How can a small helical protein grip a surface where greasy side chains sit among polar groups that water already satisfies? That is the problem posed by a helix and its neighbouring loops on this target, a glutaredoxin domain-containing protein from Bacillaceae. All structures and binding effects here are model predictions, so experiments might show something different.

Target sequence: MKMMIIEPPSFRHPPGCQLTAFGTNHKSIHGRFVKMNKVTVYTTTHCPYCMMLKKFLKEQDIPFTEVNLDKNPSMIAKLVNTTGQLGVPQTEVNGRWIIGYDPTRILEALK

Starting minibinder, 80 residues: MSFEELKREVKKILKRGDGDDMLKMALYMYNNAPYASPEERRYYVRQLKKFVKIQEKKKDEEAKEAILVLRAAVRKIKSQ

Backbone model:
Amino acid sequence: MKMMIIEPPSFRHPPGCQLTAFGTNHKSIHGRFVKMNKVTVYTTTHCPYCMMLKKFLKEQDIPFTEVNLDKNPSMIAKLVNTTGQLGVPQTEVNGRWIIGYDPTRILEALK
Amino acid sequence: MSFEELKREVKKILKRGDGDDMLKMALYMYNNAPYASPEERRYYVRQLKKFVKIQEKKKDEEAKEAILVLRAAVRKIKSQ
């Protein structure tokens, strides 16, 4: 097994979905840029569903920024003006908003 | 936090009139409302309406945004 097993058995593929399993476009090919996703999760300090969502994103190796509304109260108005929703978690993926704990919709938005 | 602790925090917020504190309290009340008694939910609505009146006197952009959030919280809590 080559050191390139992370890539080359894998880099000889047609641009492969396996390379994108961690929250980006499906593939990386020679010289091709992988789409960089921007994921932001809006949370509060004591929020079990927020903890579940962060665990899911970490398990999927999806990078994200966390905005804790208890520490950033000015962001509460922005969130409500944008989504009309006060509840957490809320996730923004490349400008698309997902309300609540919804891994399926997050993964769809990452495609 | 207990309902008695919440009432003490609300009194502090009403005295200071700080918009950020009002928004954080609105968020707490919204998230806690499904687990609150009908009496507690009515208390939430009354206090949020007081917060609106205070913000209405300020007339700046931050107050206008705060009012939208506070009124949204009232509507959502009443619908539960």

The binder meets the site with two helices. On helix 2, D20 and K24 rest against target P73, L27 sits among target T44, L69, I76 and L86, and Y30 lies on target L86 and G87. On helix 4, V69 meets target A77 and V80, and K76 hydrogen-bonds to target Q85. Mutations always refer to the binder, and each variant is built on and compared with the current lead, initially this starting design.

Problem: What does V69Y+K76A do on helix 4?

Solution: Computed binding goes down. The variant has no reliable placement on the target. Tyrosine may be too bulky where valine meets target A77 and V80, and alanine cannot keep the hydrogen bond to target Q85, but the two effects are not separated here.

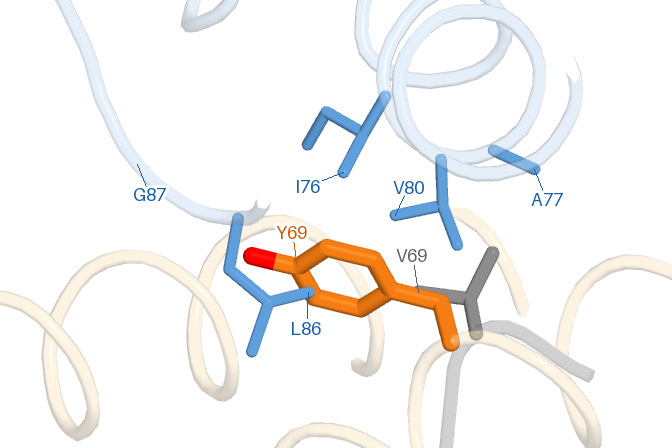
V69Y is shown with the old side chain in gray, the new one in orange, and target I76, A77, V80 and L86 in blue. The close-ups each come from a single predicted structure, whose polar contacts are dashed; the discussion ignores those that don't recur across predictions.

Problem: How does L27R+A73T fare?

Solution: It is predicted to bind far more weakly, with no dependable bound structure. Arginine brings a charge to the largely nonpolar patch of target T44, L69, I76 and L86, where shedding water is probably costly. Binder A73 only grazes target L86, though threonine there could also contribute.

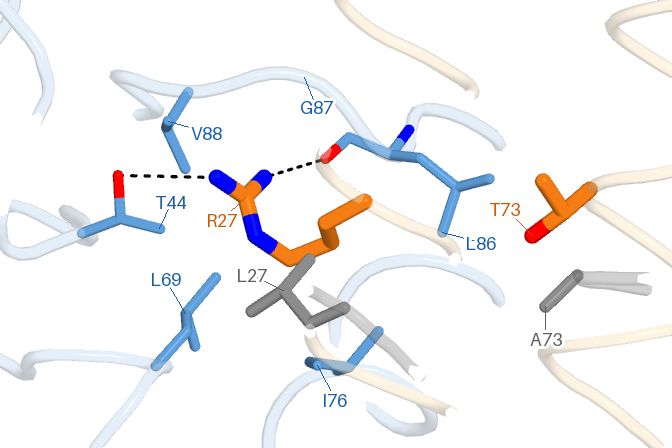
L27R+A73T appears beside target T44, L69, I76 and L86.

Problem: What follows from Y30E+V69I?

Solution: This is a much poorer predicted binder, and its position is uncertain. Glutamate replaces the ring lying on target L86 and G87 with a charge, plausibly a poor partner for leucine. Isoleucine simultaneously adds bulk by target A77 and V80.

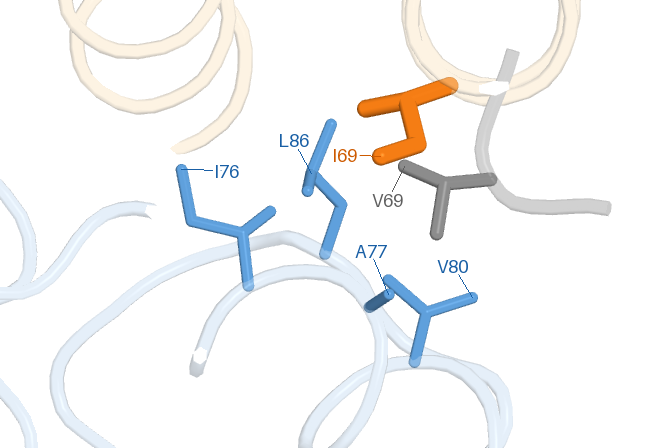
V69I is drawn with target I76, A77, V80 and L86.

Problem: What is the effect of Y30H+K76A?

Solution: Computed binding goes up, and this variant becomes the current lead. The smaller histidine ring keeps contact with target L86 but not G87, while alanine gives up the hydrogen bond to target Q85. Lost contacts do not explain a gain, although they suggest that this bond is dispensable. Since K76A is tolerated here, V69Y is the likelier cause of the earlier setback.

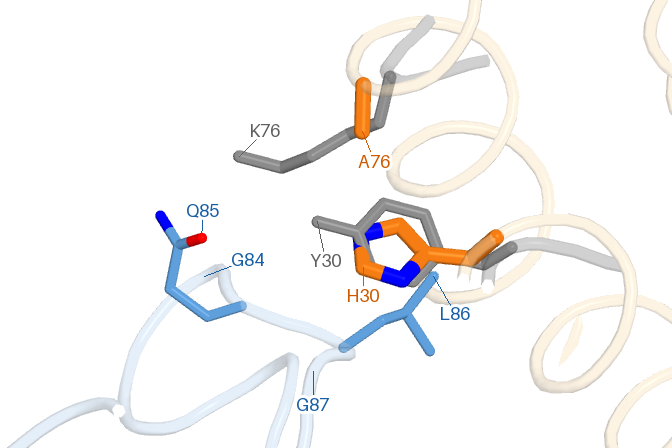
Y30H+K76A is shown near target Q85, L86 and G87.

Problem: How does the design respond to D20L+E65D?

Solution: It is predicted to bind more tightly, and both mutations are kept. On helix 2, leucine rests on target S74, where aspartate met target P73. On helix 4, glutamate only brushed target A77, whereas the shorter aspartate settles against it and hydrogen-bonds to target N81. Either the nonpolar contact or the new polar bond could account for the gain.

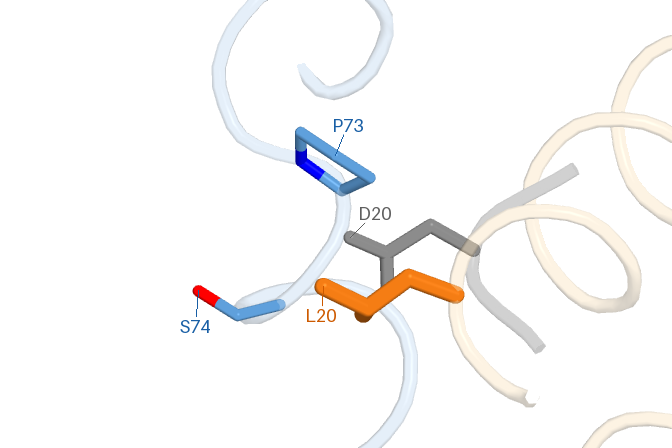
D20L appears with target P73 and S74.

Problem: What happens with L20S+D65N?

Solution: The variant is predicted to bind worse and is set aside. The binder shifts, and serine only skims target P73 instead of lying on S74. Asparagine still meets target A77 but loses the bond to target N81. Both contacts gained in the previous step are altered, so their importance cannot be ranked.

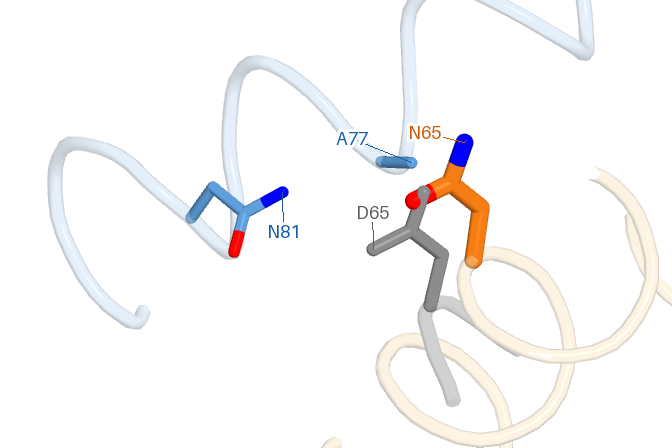
D65N is drawn beside target A77 and N81.

Problem: What comes of L27F+A73F+R75S?

Solution: Computed binding falls sharply, leaving no trustworthy bound arrangement. Binder positions 27 and 73 both lie near target L86, so two added rings may crowd the interface. Binder R75 has no lasting target contact to lose.

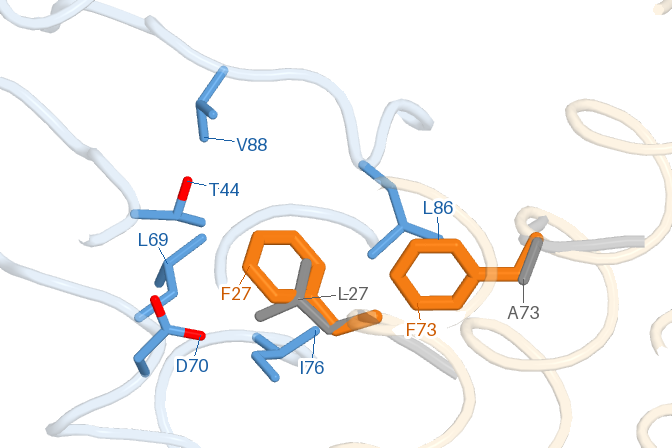
L27F+A73F is overlaid on the earlier design's pose, with target T44, L69, I76 and L86.

Problem: What does L23A do on helix 2?

Solution: It makes a better predicted binder, which becomes the current lead. Leucine pressed against target I76, which alanine hardly reaches, and binder V69 also loses contact with target V80. The gain belongs to this single mutation, yet the contacts do not explain it. Perhaps a small, helix-favoring residue lets its neighbours settle with less strain.

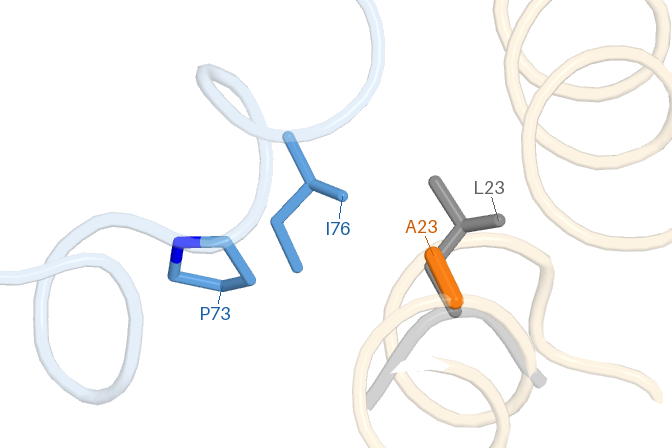
L23A is shown next to target P73 and I76.

Problem: How does L27I+H30G+V69I compare?

Solution: It is predicted to bind much worse and cannot be placed with confidence. Isoleucine branches nearer the backbone than leucine, which may spoil the fit of binder position 27 against target T44, L69 and I76. Glycine removes the ring on target L86 and tends to loosen helices, while V69I enlarges the side chain facing target I76 and A77.

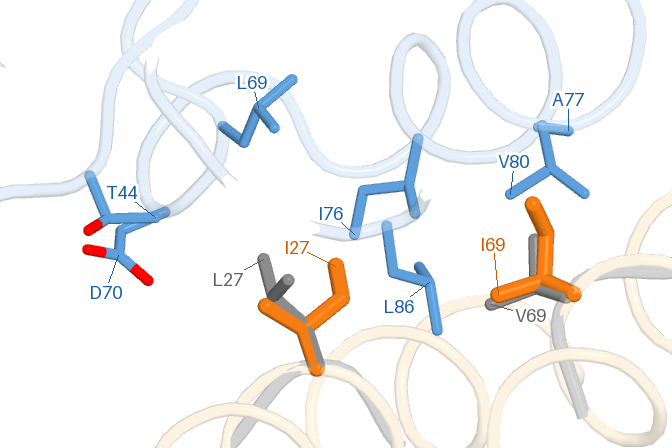
L27I+V69I is superimposed on the earlier design's pose, near target T44, L69, I76 and A77.

Problem: What is the result of K64R?

Solution: Computed binding is essentially unchanged, and the current lead keeps K64. Neither lysine nor arginine holds a contact with the target from this helix 4 position, and the positive charge is conserved.

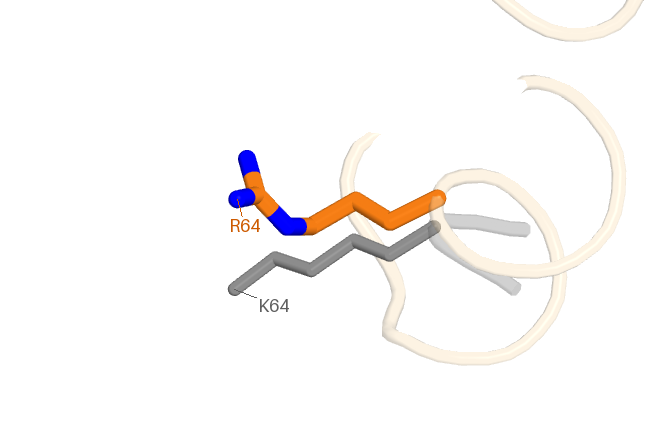
K64R is shown with no target residue close enough to draw.

Problem: Where does L20R+L27F+D65E take the design?

Solution: Computed binding goes down steeply. Arginine loses the hold that leucine had on target P73 and S74, while glutamate still meets target A77. Phenylalanine retains target T44, L69 and I76 and also reaches L86. The loss at binder position 20 is a plausible cause, but the ring may also fit poorly despite its wider reach.

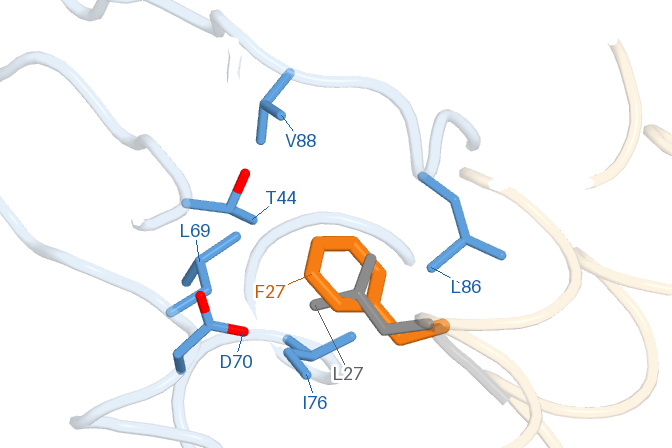
L27F appears among target T44, L69, I76 and L86.

Problem: What does A33S+A72L+S79A change?

Solution: The variant is predicted to bind better, and all three mutations carry forward. On helix 4, leucine keeps alanine's contacts with target V80 and L86 and extends to Q85, probably covering this nonpolar patch more fully. Binder positions 33 and 79 have no persistent target contact before or after. That points toward A72L, although no variant isolates it.

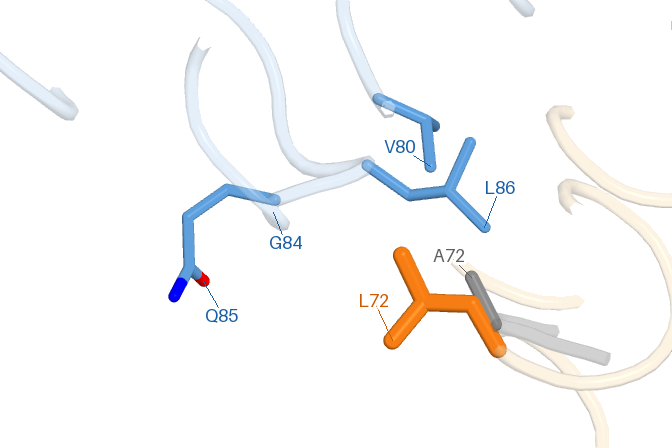
A72L is drawn with target V80, G84, Q85 and L86.

Problem: How does K24L+D65I+L72N turn out?

Solution: It is a far poorer predicted binder, without a reliable docking position. Binder K24 lies against target D70 and P73 and hydrogen-bonds to the D70 backbone, which a leucine side chain cannot do. Isoleucine removes the charge beside target A77, and asparagine offers a polar amide to target V80 and L86. Any of these could hurt.

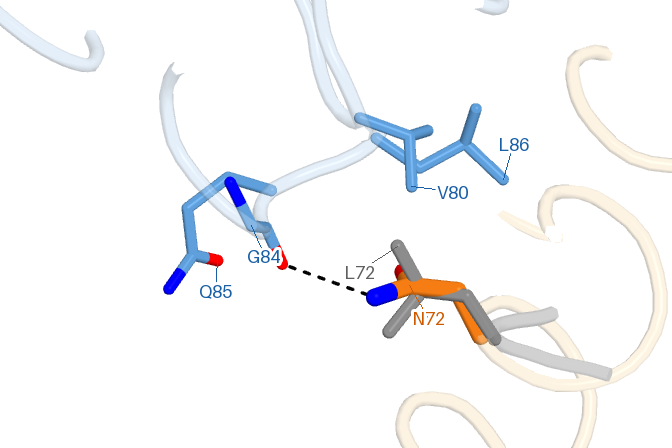
L72N is shown beside target V80, Q85 and L86.

Problem: What about V69I+L72I?

Solution: The pair is predicted to bind more weakly. Binder I69 adds target V80 and L86 to valine's contacts with I76 and A77, and binder I72 trades target Q85 for G84. Meanwhile, binder K24 loses both its packing and its hydrogen bond with target D70. Extra contact on helix 4 may thus come at the expense of helix 2.

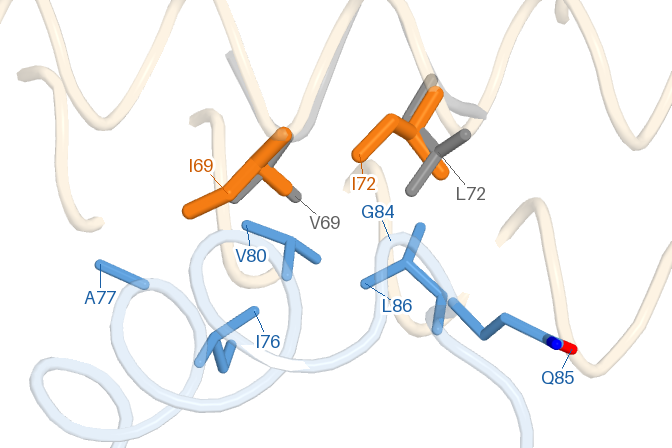
V69I+L72I appears with target I76, A77, V80, G84 and L86.

Problem: What results from A23K+L27Y+L72M?

Solution: Computed binding drops a long way, and the new contacts are uncertain. Lysine restores bulk and adds charge near target I76. Tyrosine brings a large, polar-tipped ring to the patch around target L69 and I76, and methionine puts a more flexible chain against target V80, Q85 and L86. Crowding on helix 2 is one possible explanation.

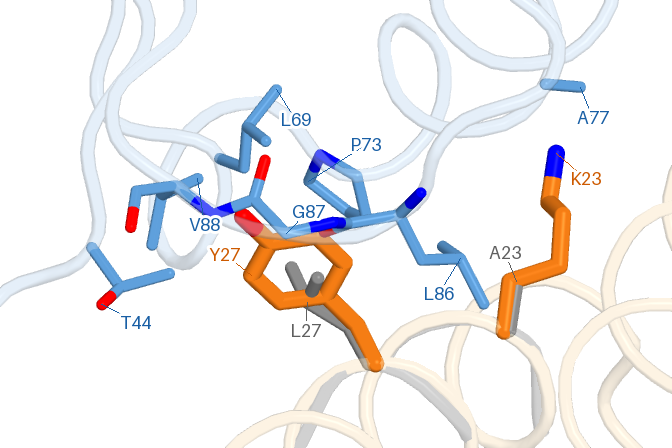
A23K+L27Y is laid onto the earlier design's pose, with target T44, L69, P73 and L86.

Problem: How does A23P+L27R+L72I perform?

Solution: It is predicted to bind far worse, and no convincing complex emerges. Proline may disrupt helix 2, arginine again brings charge toward target L69, I76 and L86, and isoleucine reshapes the side chain facing target V80. Their individual shares are unknown.

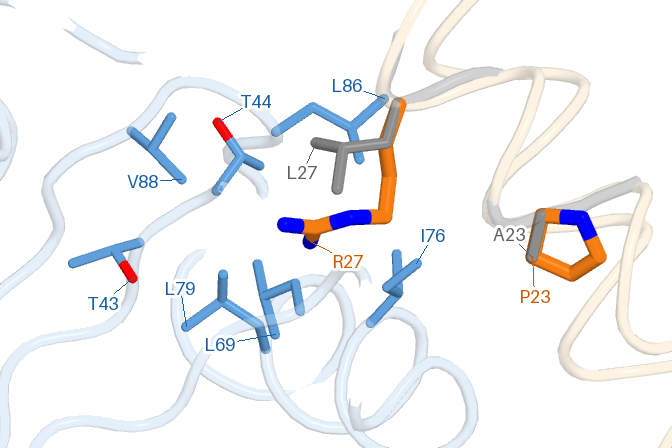
A23P+L27R is overlaid on the earlier design's pose, among target T44, L69, I76 and L86.

Problem: What does H30L+N31M do?

Solution: The variant is predicted to bind much more weakly, with no secure placement. Binder H30 rests on target L86, and binder N31 lightly touches target T44, L86, G87 and V88. Both replacements are nonpolar, which suggests that greasiness alone is not enough beside these loops.

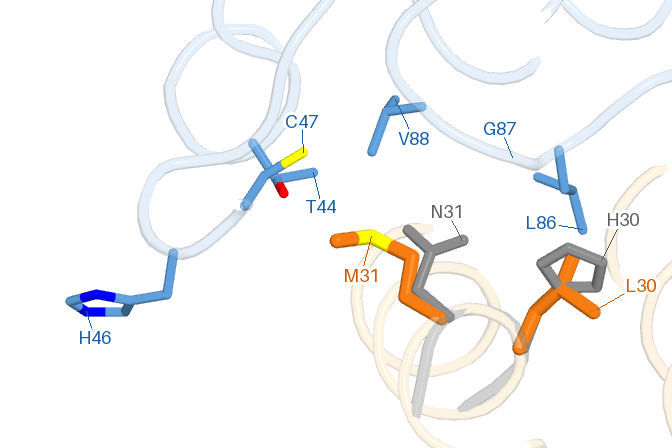
H30L+N31M is drawn near target T44, L86, G87 and V88.

The best design overall is the lead established by A33S+A72L+S79A. It carries D20L+L23A+Y30H+A33S+E65D+A72L+K76A+S79A relative to the start and is a far better predicted binder, with a confidently modelled interface.

Final sequence: MSFEELKREVKKILKRGDGLDMAKMALYMHNNSPYASPEERRYYVRQLKKFVKIQEKKKDEEAKDAILVLRLAVRAIKAQ

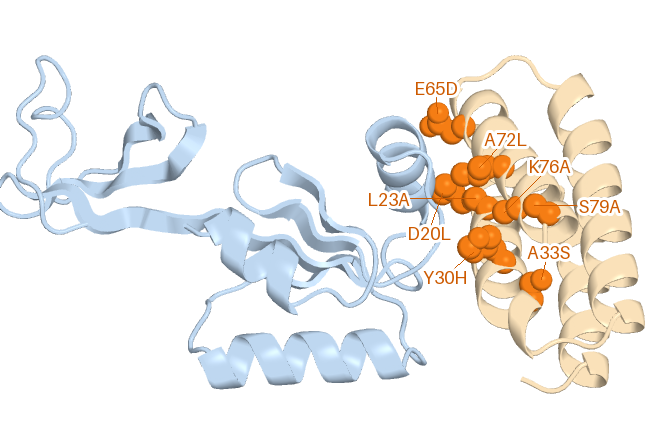
The final complex shows the target in pale blue and the binder in pale orange, with side chains that differ from the start as orange spheres.

For this target, the predictions favor closely fitted aliphatic side chains at the centre. Binder L27 covers target T44, L69, I76 and L86, and binder V69 meets target I76 and A77. Binder L68 lies on target V80 and N81, and binder L72 spans target V80, Q85 and L86.

Around that centre, they favor leucine at binder position 20 against target P73 and S74, a small alanine at 23, and a lysine at 24 that reaches the target D70 backbone. Histidine suits binder position 30 beside target L86. Aspartate suits binder position 65 beside target A77, although its hydrogen bond to target N81 does not persist in the final model.

The predictions discourage charge, rings or altered branching at binder position 27, larger side chains at 69, loss of the ring at 30, and asparagine, isoleucine or methionine in place of leucine at 72. These warnings all come from combined mutations, so each is an inference. The most consistent is to keep binder L27, since every variant that replaces it is predicted to bind far worse.